User: The target is a YCII-related domain-containing protein from Streptomyces, and the sequence may be only one domain of it.
Target sequence: MLHLLFLHYVGSEQDASPFVEGHVAYLEQHHRDGTFLVSGQTVPAAIGGAIIAHGVDRGTIEQITEQDPFVAHGVAKYTITTITPGRVHASLADVLSV
The starting binder is an antibody Fv, with its heavy chain marked H: and its light chain L:.
Starting design: VH: DVQLQESGPSLVKPSQTLSLTCSVTGDPRRVILVSWIRKFPGNRLEYMGYVNNDGKAYYNPSLKSRISITRDTSKNQYYLDLNSVTTEDTATYYCANLGLDYWGQGTLVTVSA VL: DIVLTQSPATLSVTPGNSVSLSCRASQSVYNNLHWYQQKSHESPRLLIKYATILESGIPSRFRGRGRGTRFRLSINSVETEDFGMYFCQQSSISPLTFGGGTKLEIK

The two are predicted to dock like this:
Amino acid sequence: MLHLLFLHYVGSEQDASPFVEGHVAYLEQHHRDGTFLVSGQTVPAAIGGAIIAHGVDRGTIEQITEQDPFVAHGVAKYTITTITPGRVHASLADVLSV
Amino acid sequence: DVQLQESGPSLVKPSQTLSLTCSVTGDPRRVILVSWIRKFPGNRLEYMGYVNNDGKAYYNPSLKSRISITRDTSKNQYYLDLNSVTTEDTATYYCANLGLDYWGQGTLVTVSA
Amino acid sequence: DIVLTQSPATLSVTPGNSVSLSCRASQSVYNNLHWYQQKSHESPRLLIKYATILESGIPSRFRGRGRGTRFRLSINSVETEDFGMYFCQQSSISPLTFGGGTKLEIK
């Protein structure tokens, strides 16, 4: 399964400022472990952020998002869309098959 | 430095409700969400569930009809209630963070007549 | 639920020798497999996360490997402090599940 995680600030972006270092470390950890394949800011940046995640079921990715310091401190929330990949580019087939 | 501590009765009678508290102490600027896990005699571990920042609980389906996990944000405490217990619920009960890298010391609960 | 089968159930070793512990998953858990140590009257201690990543403060004699359904924990040159129970745990498919454990004891 592939998960599209959309991060939205609850209040202002400035309210999240104290937790940015922890949030970045959280993202880097899950990139290292392979669960987060891509993460970045939306365009335009004011909307928020997005993550493409893989390798876990829906219940587990929900628990992983709860560990984000932004979510734990109540300054952001995730909206999660889970898909079963229908068509996959050949260069990504091995990354997504496991 | 975060610390987790389980508390509650060590003996519960069959058919009663087992009620435990996890107290979280340490850095007040860090919010730690808590999971409950139990270890049966014979070394079997079972993940029980957690409650999120919004107060929504997530339970192991094997327990969902009997379990309630709640929190009190003002006290930084998490509560486990397990209804209608039997002797098969005798276990050491742990609280841990969601990532399961910080565990409390555990509390043994015996269910006996 | 994902069943994790650990083998052997008991492993006797002389300190200074090396050992390897097995964990097999009933279906693929990718790299979402973690290893814990538990000594008598203590809480579980995380050793290895995501199959291969050594937790901070854990000695480098511990090494994890594997992916999919077959995983191993290796301990080079076992020390007397290493005796106890070892559990694998998966975090790929809810609910989270644990293996039955391997007891590492002095030969």
């Amino acid at each position: 399964m592939l998960h599209l995680l959309f991060l939205h600030y609850v209040g202002s972006e400035q309210d999240a400022s104290p937790f940015v270092e922890g949030h970045v470390a959280y993202l880097e950890q899950h990139h290292r472990d392979g669960t987060f394949l891509v993460s970045g800011q939306t365009v335009p940046a004011a909307i928020g952020g997005a993550i493409i995640a893989h390798g876990v079921d829906r219940g587990t990715i929900e628990q992983i998002t709860e560990q984000d310091p932004f979510v734990a401190h109540g300054v952001a929330k995730y909206t999660i869309t889970t898909i079963t990949p229908g068509r996959v580019h050949a260069s990504l087939a091995d990354v997504l098959s496991v | 430095d975060v610390q987790l501590q389980e508390s509650g009765p060590s003996l519960v009678k069959p058919s009663q409700t087992l009620s435990l508290t996890c107290s979280v102490t340490g850095d007040p600027r860090r919010v730690i969400l808590v999971s409950w896990i139990r270890k049966f005699p014979g070394n079997r571990l079972e993940y029980m569930g957690y409650v999120n920042n919004d107060g929504k609980a997530y339970y192991n389906p094997s327990l969902k009809s009997r379990i309630s996990i709640t929190r009190d944000t003002s006290k930084n405490q998490y509560y486990l209630d397990l209804n209608s217990v039997t002797t098969e619920d005798t276990a050491t009960y742990y609280c841990a963070n969601l990532g399961l890298d910080y565990w409390g010391q555990g509390t043994l609960v015996t269910v006996s007549a | 639920d994902i069943v994790l089968t650990q083998s052997p159930a008991t492993l006797s070793v002389t300190p200074g020798n090396s050992v390897s512990l097995s964990c097999r998953a009933s279906q693929s858990v990718y790299n979402n497999l973690h290893w814990y140590q538990q000594k008598s009257h203590e809480s579980p201690r995380l050793l290895i996360k995501y199959a291969t990543i050594l937790e901070s403060g854990i000695p480098s004699r511990f090494r994890g490997r594997g992916r999919g359904t077959r995983f191993r924990l290796s301990i080079n040159s076992v020390e007397t402090e290493d005796f106890g129970m070892y559990f694998c745990q998966q975090s790929s498919i809810s609910p989270l599940t644990f293996g039955g454990g391997t007891k590492l004891e002095i030969k």
What does the site look like?

Advisor: Everything here, structures and binding outcomes alike, is computed from models of the complex, not measured. Numbering runs sequentially along each chain.

The target's face is mixed. It has acids (Asp33, Asp57, Glu66), polar Gln63 and Thr60, a lysine at Lys77, and small or greasy spots at Ala72 and Val98. In the starting model, H:Tyr50 and H:Leu98 cover Gln63 and Glu66, H:Asp54 pairs with Lys77, L:Tyr50 sits on Asp33, and the third light-chain loop lies along Asp57.

User: The first trial puts serine in place of H:Pro28, phenylalanine in place of L:Tyr30, glutamine in place of L:Asn31 and glycine in place of L:Ile93. What happens?

Advisor: H:Pro28 has no steady target contact. L:Tyr30 packs on Val98, L:Asn31 hydrogen-bonds to the backbone of Asp33, and L:Ile93 packs on Asp57.

Predicted affinity stays about level, so the working design is unchanged. L:Phe30 spreads over His54, Gly55 and Val98, while L:Gln31 and L:Gly93 make only slight contact. Perhaps the added aromatic packing offsets those losses.

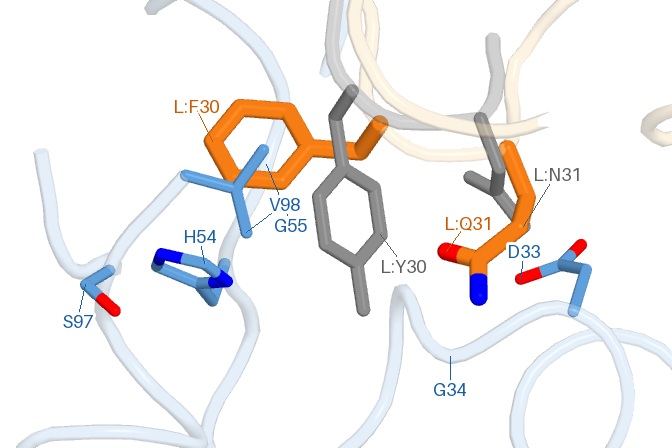
Phenylalanine in place of L:Tyr30 and glutamine in place of L:Asn31, near target Asp33, Gly34, His54, Gly55, Ser97 and Val98; old side chains are gray, new ones orange, target residues blue. Throughout, dashed lines are the polar contacts of just the one model drawn; the description keeps to bonds found in a majority of the models.

User: Next, tyrosine in place of H:Leu33 and valine in place of L:Ile93?

Advisor: H:Leu33, in the first heavy-chain loop, lies close to Glu66 with little real contact. L:Ile93 packs on Asp57.

The variant is a far poorer predicted binder and is dropped. The model finds no reliable placement for it, so there are no new contacts to read. Tyrosine's extra bulk at position 33 may be hard to fit, but the two edits aren't separated.

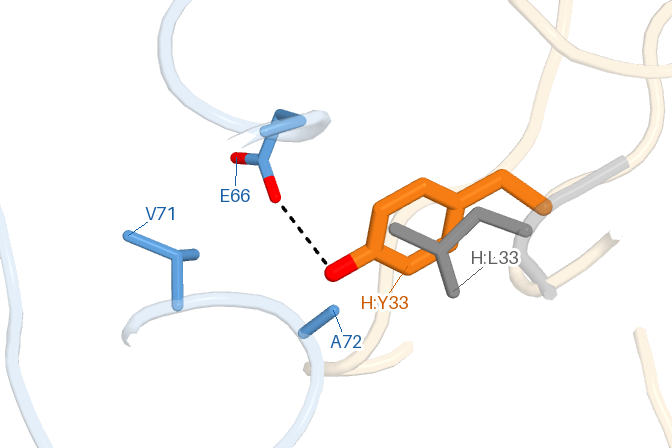
Tyrosine in place of H:Leu33, near target Glu66, Val71 and Ala72.

User: What about lysine in place of L:Tyr50 and histidine in place of L:Ser91?

Advisor: L:Tyr50 packs on Asp33 and hydrogen-bonds to it. L:Ser91 only grazes Val56 and Thr60.

Computed binding goes up by a large margin, and both edits carry forward. L:Lys50 forms a salt bridge with Asp33 and a hydrogen bond to Thr35; L:His91 packs on Thr60 and Gln63 and hydrogen-bonds to Gln63. A positive charge facing an acid is a likely part of the gain, though the trial can't divide credit between the edits.

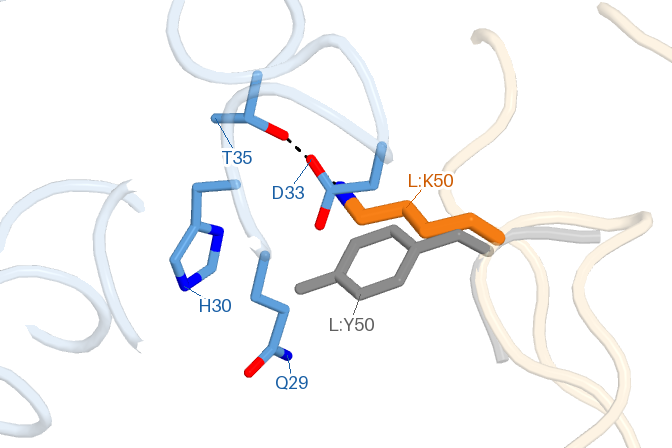
Lysine in place of L:Tyr50, near target Gln29, His30, Asp33 and Thr35.

User: Now phenylalanine in place of L:Tyr30, valine in place of L:Asn32, aspartate in place of L:Thr52 and arginine in place of L:Ser92?

Advisor: L:Tyr30 now packs on Gly55 and Val98 and hydrogen-bonds to the backbone of Val98. L:Asn32 and L:Ser92 each hydrogen-bond to the backbone of Gly55, and L:Ser92 also pairs backbone to backbone with Asp57. L:Thr52 has no steady contact.

This is a better predicted binder, and all the edits are kept. L:Phe30 reaches His54 as well as Gly55 and Val98, L:Val32 packs on Val56, and L:Arg92 keeps the backbone pairing. L:Asp52 still touches nothing steadily. Nonpolar packing may repay the lost hydrogen bonds, but no single edit can be credited.

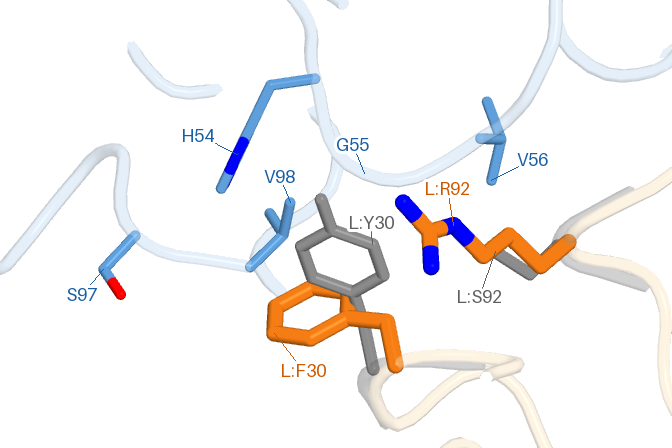
Arginine in place of L:Ser92 and phenylalanine in place of L:Tyr30, near target His54, Gly55, Val56, Ser97 and Val98.

User: From there, leucine in place of L:Phe30 and tyrosine in place of L:Arg92?

Advisor: L:Phe30 packs on His54, Gly55 and Val98. L:Arg92 holds Asp57 through its backbone.

Predicted affinity decreases, and the working design stands. L:Leu30 loses His54. L:Tyr92 keeps the backbone pairing and adds packing on Gly55 and Val56, and L:Lys49 gains a salt bridge with Asp33. Losing the aromatic ring beside His54 may matter, yet the gains elsewhere leave the result only partly explained.

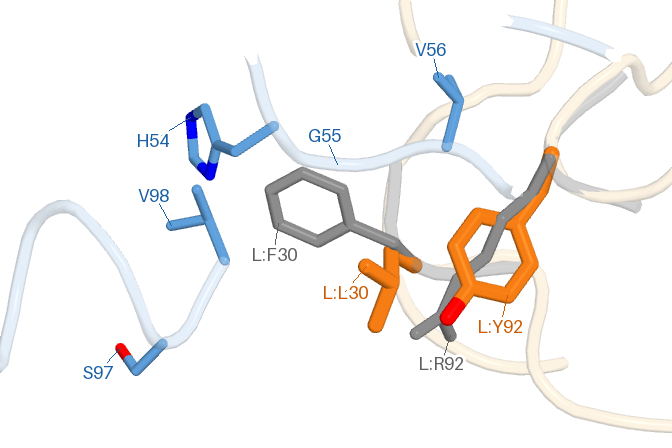
Tyrosine in place of L:Arg92 and leucine in place of L:Phe30, near target His54, Gly55, Val56, Ser97 and Val98.

User: Then serine in place of L:His91 and lysine in place of L:Ser94?

Advisor: L:His91 packs on Thr60 and hydrogen-bonds to Thr60 and Gln63. L:Ser94 hydrogen-bonds to Thr60, and its backbone does the same with Asp57.

Computed binding falls a long way, so neither edit is kept. The modelled pose is too uncertain to show replacement contacts. The small serine probably can't span what histidine covers, and a long lysine may not fit where L:Ser94 sits; the trial doesn't say which hurts more.

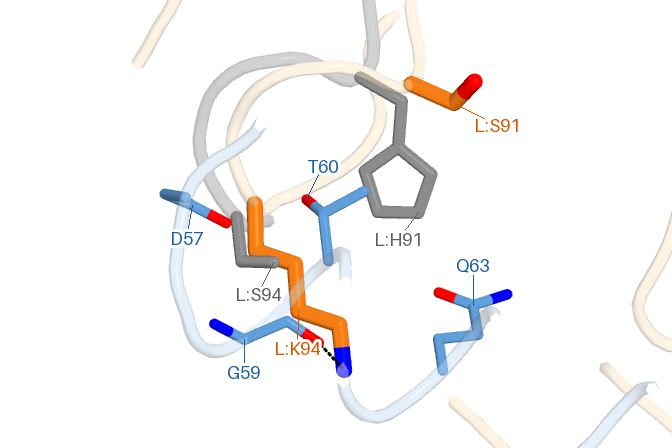
Lysine in place of L:Ser94 and serine in place of L:His91, near target Asp57, Gly59, Thr60 and Gln63.

User: How about isoleucine in place of H:Leu33 with arginine in place of L:Phe30?

Advisor: H:Leu33 now packs on Glu66 and Ala72, and L:Phe30 on His54, Gly55 and Val98.

The pair makes a poorer predicted binder and is set aside. H:Ile33 has only a faint contact with Glu66, and L:Arg30 loses His54. H:Val31 and H:Leu98 pick up some packing, on Ala72 and Gln63. Reduced packing at both edited positions is a plausible cause.

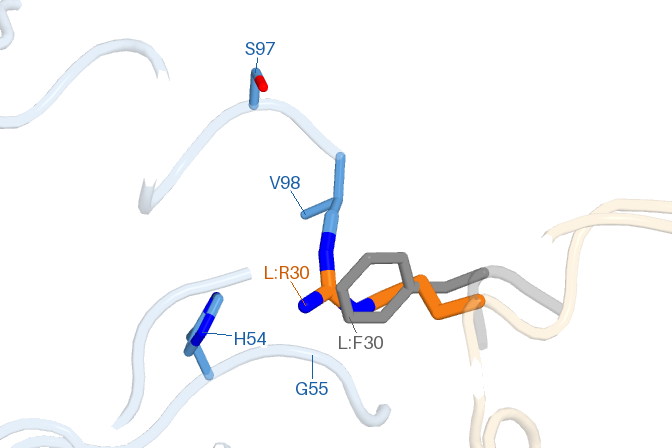
Arginine in place of L:Phe30, near target His54, Gly55, Ser97 and Val98.

User: Next come tryptophan in place of H:Asn53, leucine in place of L:Arg92 and glutamine in place of L:Ser94.

Advisor: H:Asn53 sits lightly against the stretch from Val71 to Gly74. L:Arg92 pairs with Asp57 through its backbone, and L:Ser94 bonds with Asp57 and Thr60.

The prediction is far worse, and the working design remains. No trustworthy pose emerges. Large tryptophan may crowd a spot where asparagine fits loosely, but any of the edits could be to blame.

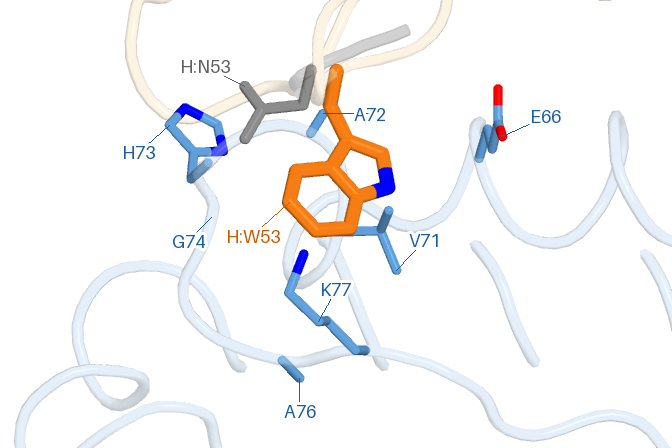
Tryptophan in place of H:Asn53, laid onto the earlier design's pose, near target Glu66, Val71, Ala72, His73, Gly74, Ala76 and Lys77.

User: And aspartate in place of H:Leu33 with arginine in place of L:Lys50?

Advisor: H:Leu33 packs on Glu66 and Ala72. L:Lys50 has its salt bridge with Asp33 and a hydrogen bond to Thr35.

This is a much poorer predicted binder, and both edits are discarded. The model can't place the variant dependably. Aspartate brings a negative charge close to Glu66, a likely penalty. Arginine keeps lysine's charge but is larger, and its own effect stays unknown.

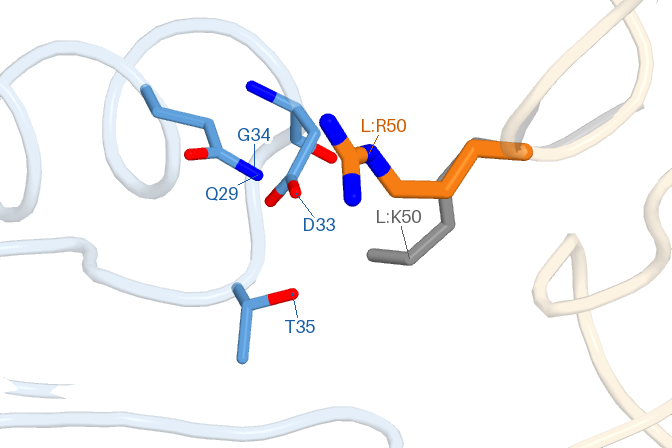
Arginine in place of L:Lys50, laid onto the earlier design's pose, near target Gln29, Asp33, Gly34 and Thr35.

User: Glycine in place of H:Ser35, leucine in place of H:Asn53, alanine in place of H:Gly99 and threonine in place of L:Ser94?

Advisor: The heavy-chain residues touch the target only lightly: H:Ser35 at Gln63, H:Asn53 along Val71 to Gly74, H:Gly99 at Gln67. L:Ser94 bonds with Asp57 and Thr60.

Predicted affinity drops, and nothing is carried forward. L:Thr94 retains the bonds to Asp57 and Thr60, H:Leu53 and H:Ala99 still touch lightly, and H:Gly35 loses its faint contact. These contacts don't explain the decline.

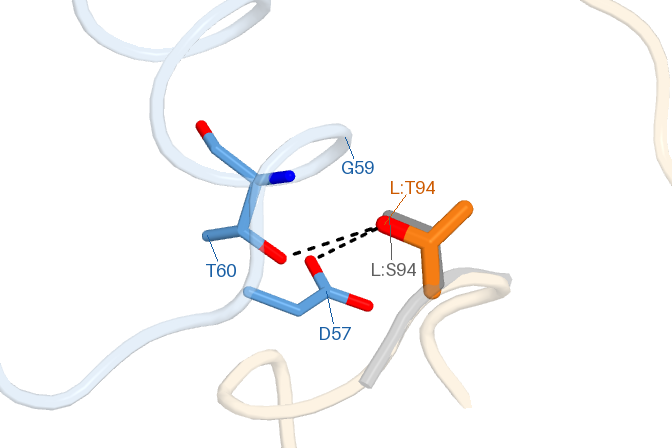
Threonine in place of L:Ser94, near target Asp57, Gly59 and Thr60.

User: Leucine in place of H:Pro28, serine in place of H:Ile32 and leucine in place of L:Ile53?

Advisor: H:Pro28 and H:Ile32 have no steady contact. L:Ile53 packs on Asp33.

Computed binding goes up, and the working design takes on all these edits. The backbone of H:Leu28 hydrogen-bonds to His73, H:Ser32 lies near Ala72, and L:Leu53 still packs on Asp33. Elsewhere H:Arg29 packs on Phe19 and L:Lys49 forms a salt bridge with Asp33, while H:Val31 and H:Leu33 lose some packing. The added charge pairing may help, but the edits can't be ranked.

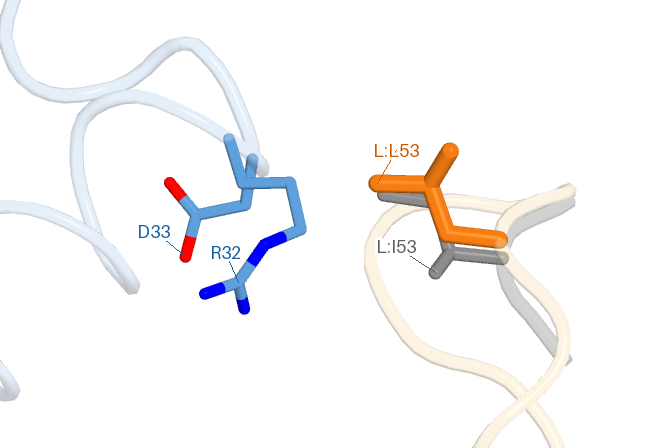
Leucine in place of L:Ile53, near target Arg32 and Asp33.

User: Now aspartate in place of H:Ser32, glutamine in place of H:Tyr50, aspartate in place of H:Gly99 and phenylalanine in place of L:Ile93?

Advisor: H:Tyr50 packs on Gln63 and Glu66, and L:Ile93 on Asp57. H:Ser32 and H:Gly99 lie lightly against Ala72 and Gln67.

It is a far poorer predicted binder, so the edits go no further. New contacts do form: H:Asp32 packs on Ala72 and His73, H:Gln50 bonds with Gln63, H:Asp99 bonds with Gln29 and Gln67, and L:Phe93 stays on Asp57. But H:Gln50 no longer packs on Glu66, H:Asn52 loses its bond there, and H:Asp54 loses Lys77. Those losses probably outweigh the gains.

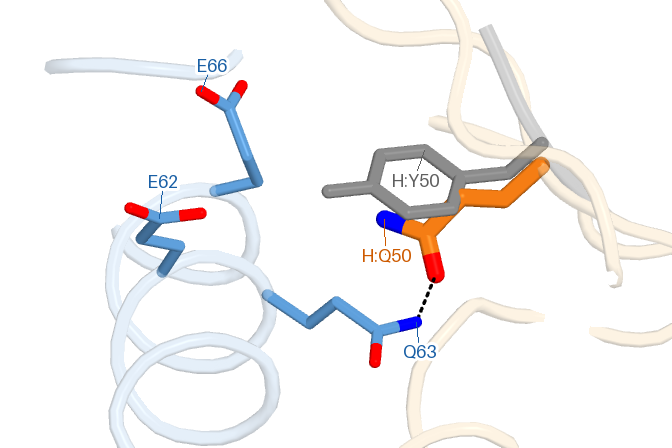
Glutamine in place of H:Tyr50, near target Glu62, Gln63 and Glu66.

User: Phenylalanine in place of H:Tyr50, leucine in place of H:Asp54 and proline in place of L:Ser94?

Advisor: H:Tyr50 packs on Gln63 and Glu66, H:Asp54 forms a salt bridge with Lys77, and L:Ser94 bonds with Asp57 and Thr60 and packs on Gly59.

Computed binding goes down sharply, and the working design is kept. No dependable pose is available. Leucine can't pair with Lys77, and proline's side chain can't hydrogen-bond to Thr60, so lost polar contacts are a reasonable suspicion.

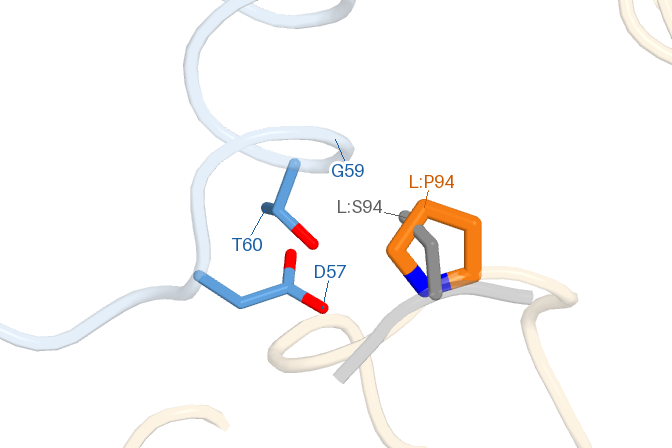
Proline in place of L:Ser94, laid onto the earlier design's pose, near target Asp57, Gly59 and Thr60.

User: Serine in place of both H:Arg29 and H:Arg30, serine in place of L:Arg92 and glycine in place of L:Ile93?

Advisor: H:Arg29 packs on Phe19, and H:Arg30 forms a salt bridge with Glu21. L:Arg92 bonds with Asp57 and Thr60 through its backbone, and L:Ile93 packs on Asp57.

The result is a far poorer predicted binder, and the edits are rejected. The pose can't be trusted in detail. Serine has no charge to offer Glu21, which may account for part of the fall.

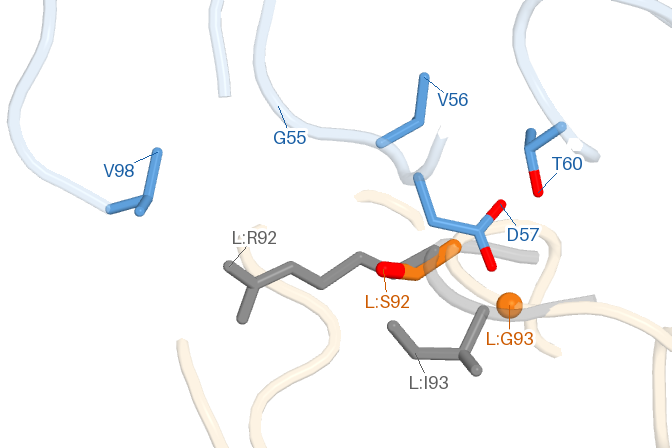
Serine in place of L:Arg92 and glycine in place of L:Ile93, laid onto the earlier design's pose, near target Gly55, Val56, Asp57, Thr60 and Val98.

User: And glutamate in place of H:Arg30 with tyrosine in place of H:Leu33?

Advisor: H:Arg30 pairs with Glu21, and H:Leu33 packs on Ala72.

Predicted affinity decreases greatly, leaving the working design as it was. H:Glu30 has no steady contact, as expected when an acid faces an acid. H:Tyr33 does pack on Glu66 and Ala72, so contact alone doesn't rescue it, and L:Lys49 loses its salt bridge with Asp33.

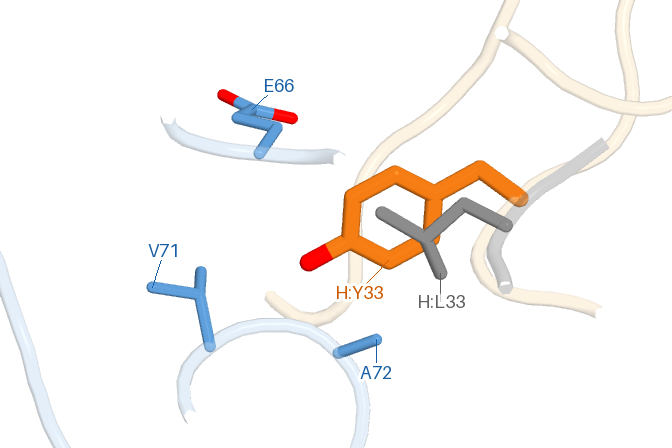
Tyrosine in place of H:Leu33, near target Glu66, Val71 and Ala72.

User: Which design stands at the end?

Advisor: The best is the one that took on the H:Leu28, H:Ser32 and L:Leu53 edits, on top of those kept earlier. It is a far better predicted binder than the start, with a confidently modelled interface.
Final design: VH: DVQLQESGPSLVKPSQTLSLTCSVTGDLRRVSLVSWIRKFPGNRLEYMGYVNNDGKAYYNPSLKSRISITRDTSKNQYYLDLNSVTTEDTATYYCANLGLDYWGQGTLVTVSA VL: DIVLTQSPATLSVTPGNSVSLSCRASQSVFNVLHWYQQKSHESPRLLIKKADLLESGIPSRFRGRGRGTRFRLSINSVETEDFGMYFCQQHRISPLTFGGGTKLEIK

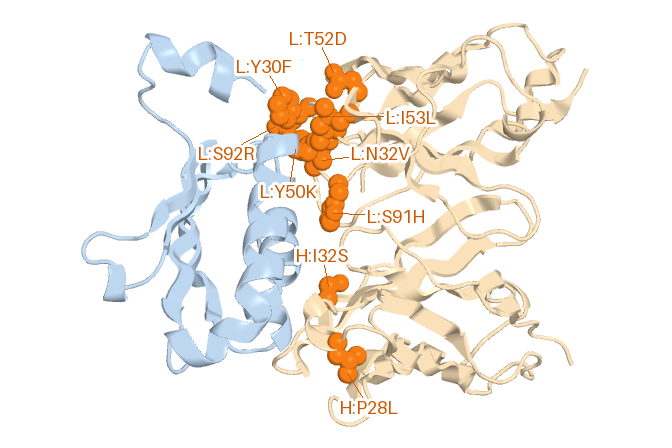
The whole final complex, with the target pale blue, the binder pale orange, and side chains that differ from the start shown as orange spheres.

User: So what does this target want from a binder?

Advisor: The predictions favor matching charge to charge. Asp33 calls for a positive side chain: lysine at L:50 serves well, with L:Lys49 assisting, and arginine at L:50 is unproven because it was tried only alongside a heavy-chain edit. Glu21 suits H:Arg30, and Lys77 suits H:Asp54. Avoid acids facing Glu21 or Glu66.

At L:30, an aromatic ring suits His54, Gly55 and Val98; leucine and arginine both appear in poorer variants. Histidine at L:91 serves Thr60 and Gln63. At L:94, keep small serine: lysine, glutamine and proline all appear in far poorer variants, and threonine in a less severe decline. The L:92 backbone contact with Asp57 is worth preserving, with arginine the best side chain so far.

On the heavy chain, keep H:Tyr50 over Gln63 and Glu66, and leucine at H:33, where tyrosine, isoleucine and aspartate all accompany losses. Be wary of bulk at H:53. L:93 is less clear, since glycine there is neutral in one combination and part of a steep loss in another.

Nearly all these edits were tried in company, so each lesson is a lean, not a proof, and whether any design really binds remains unknown.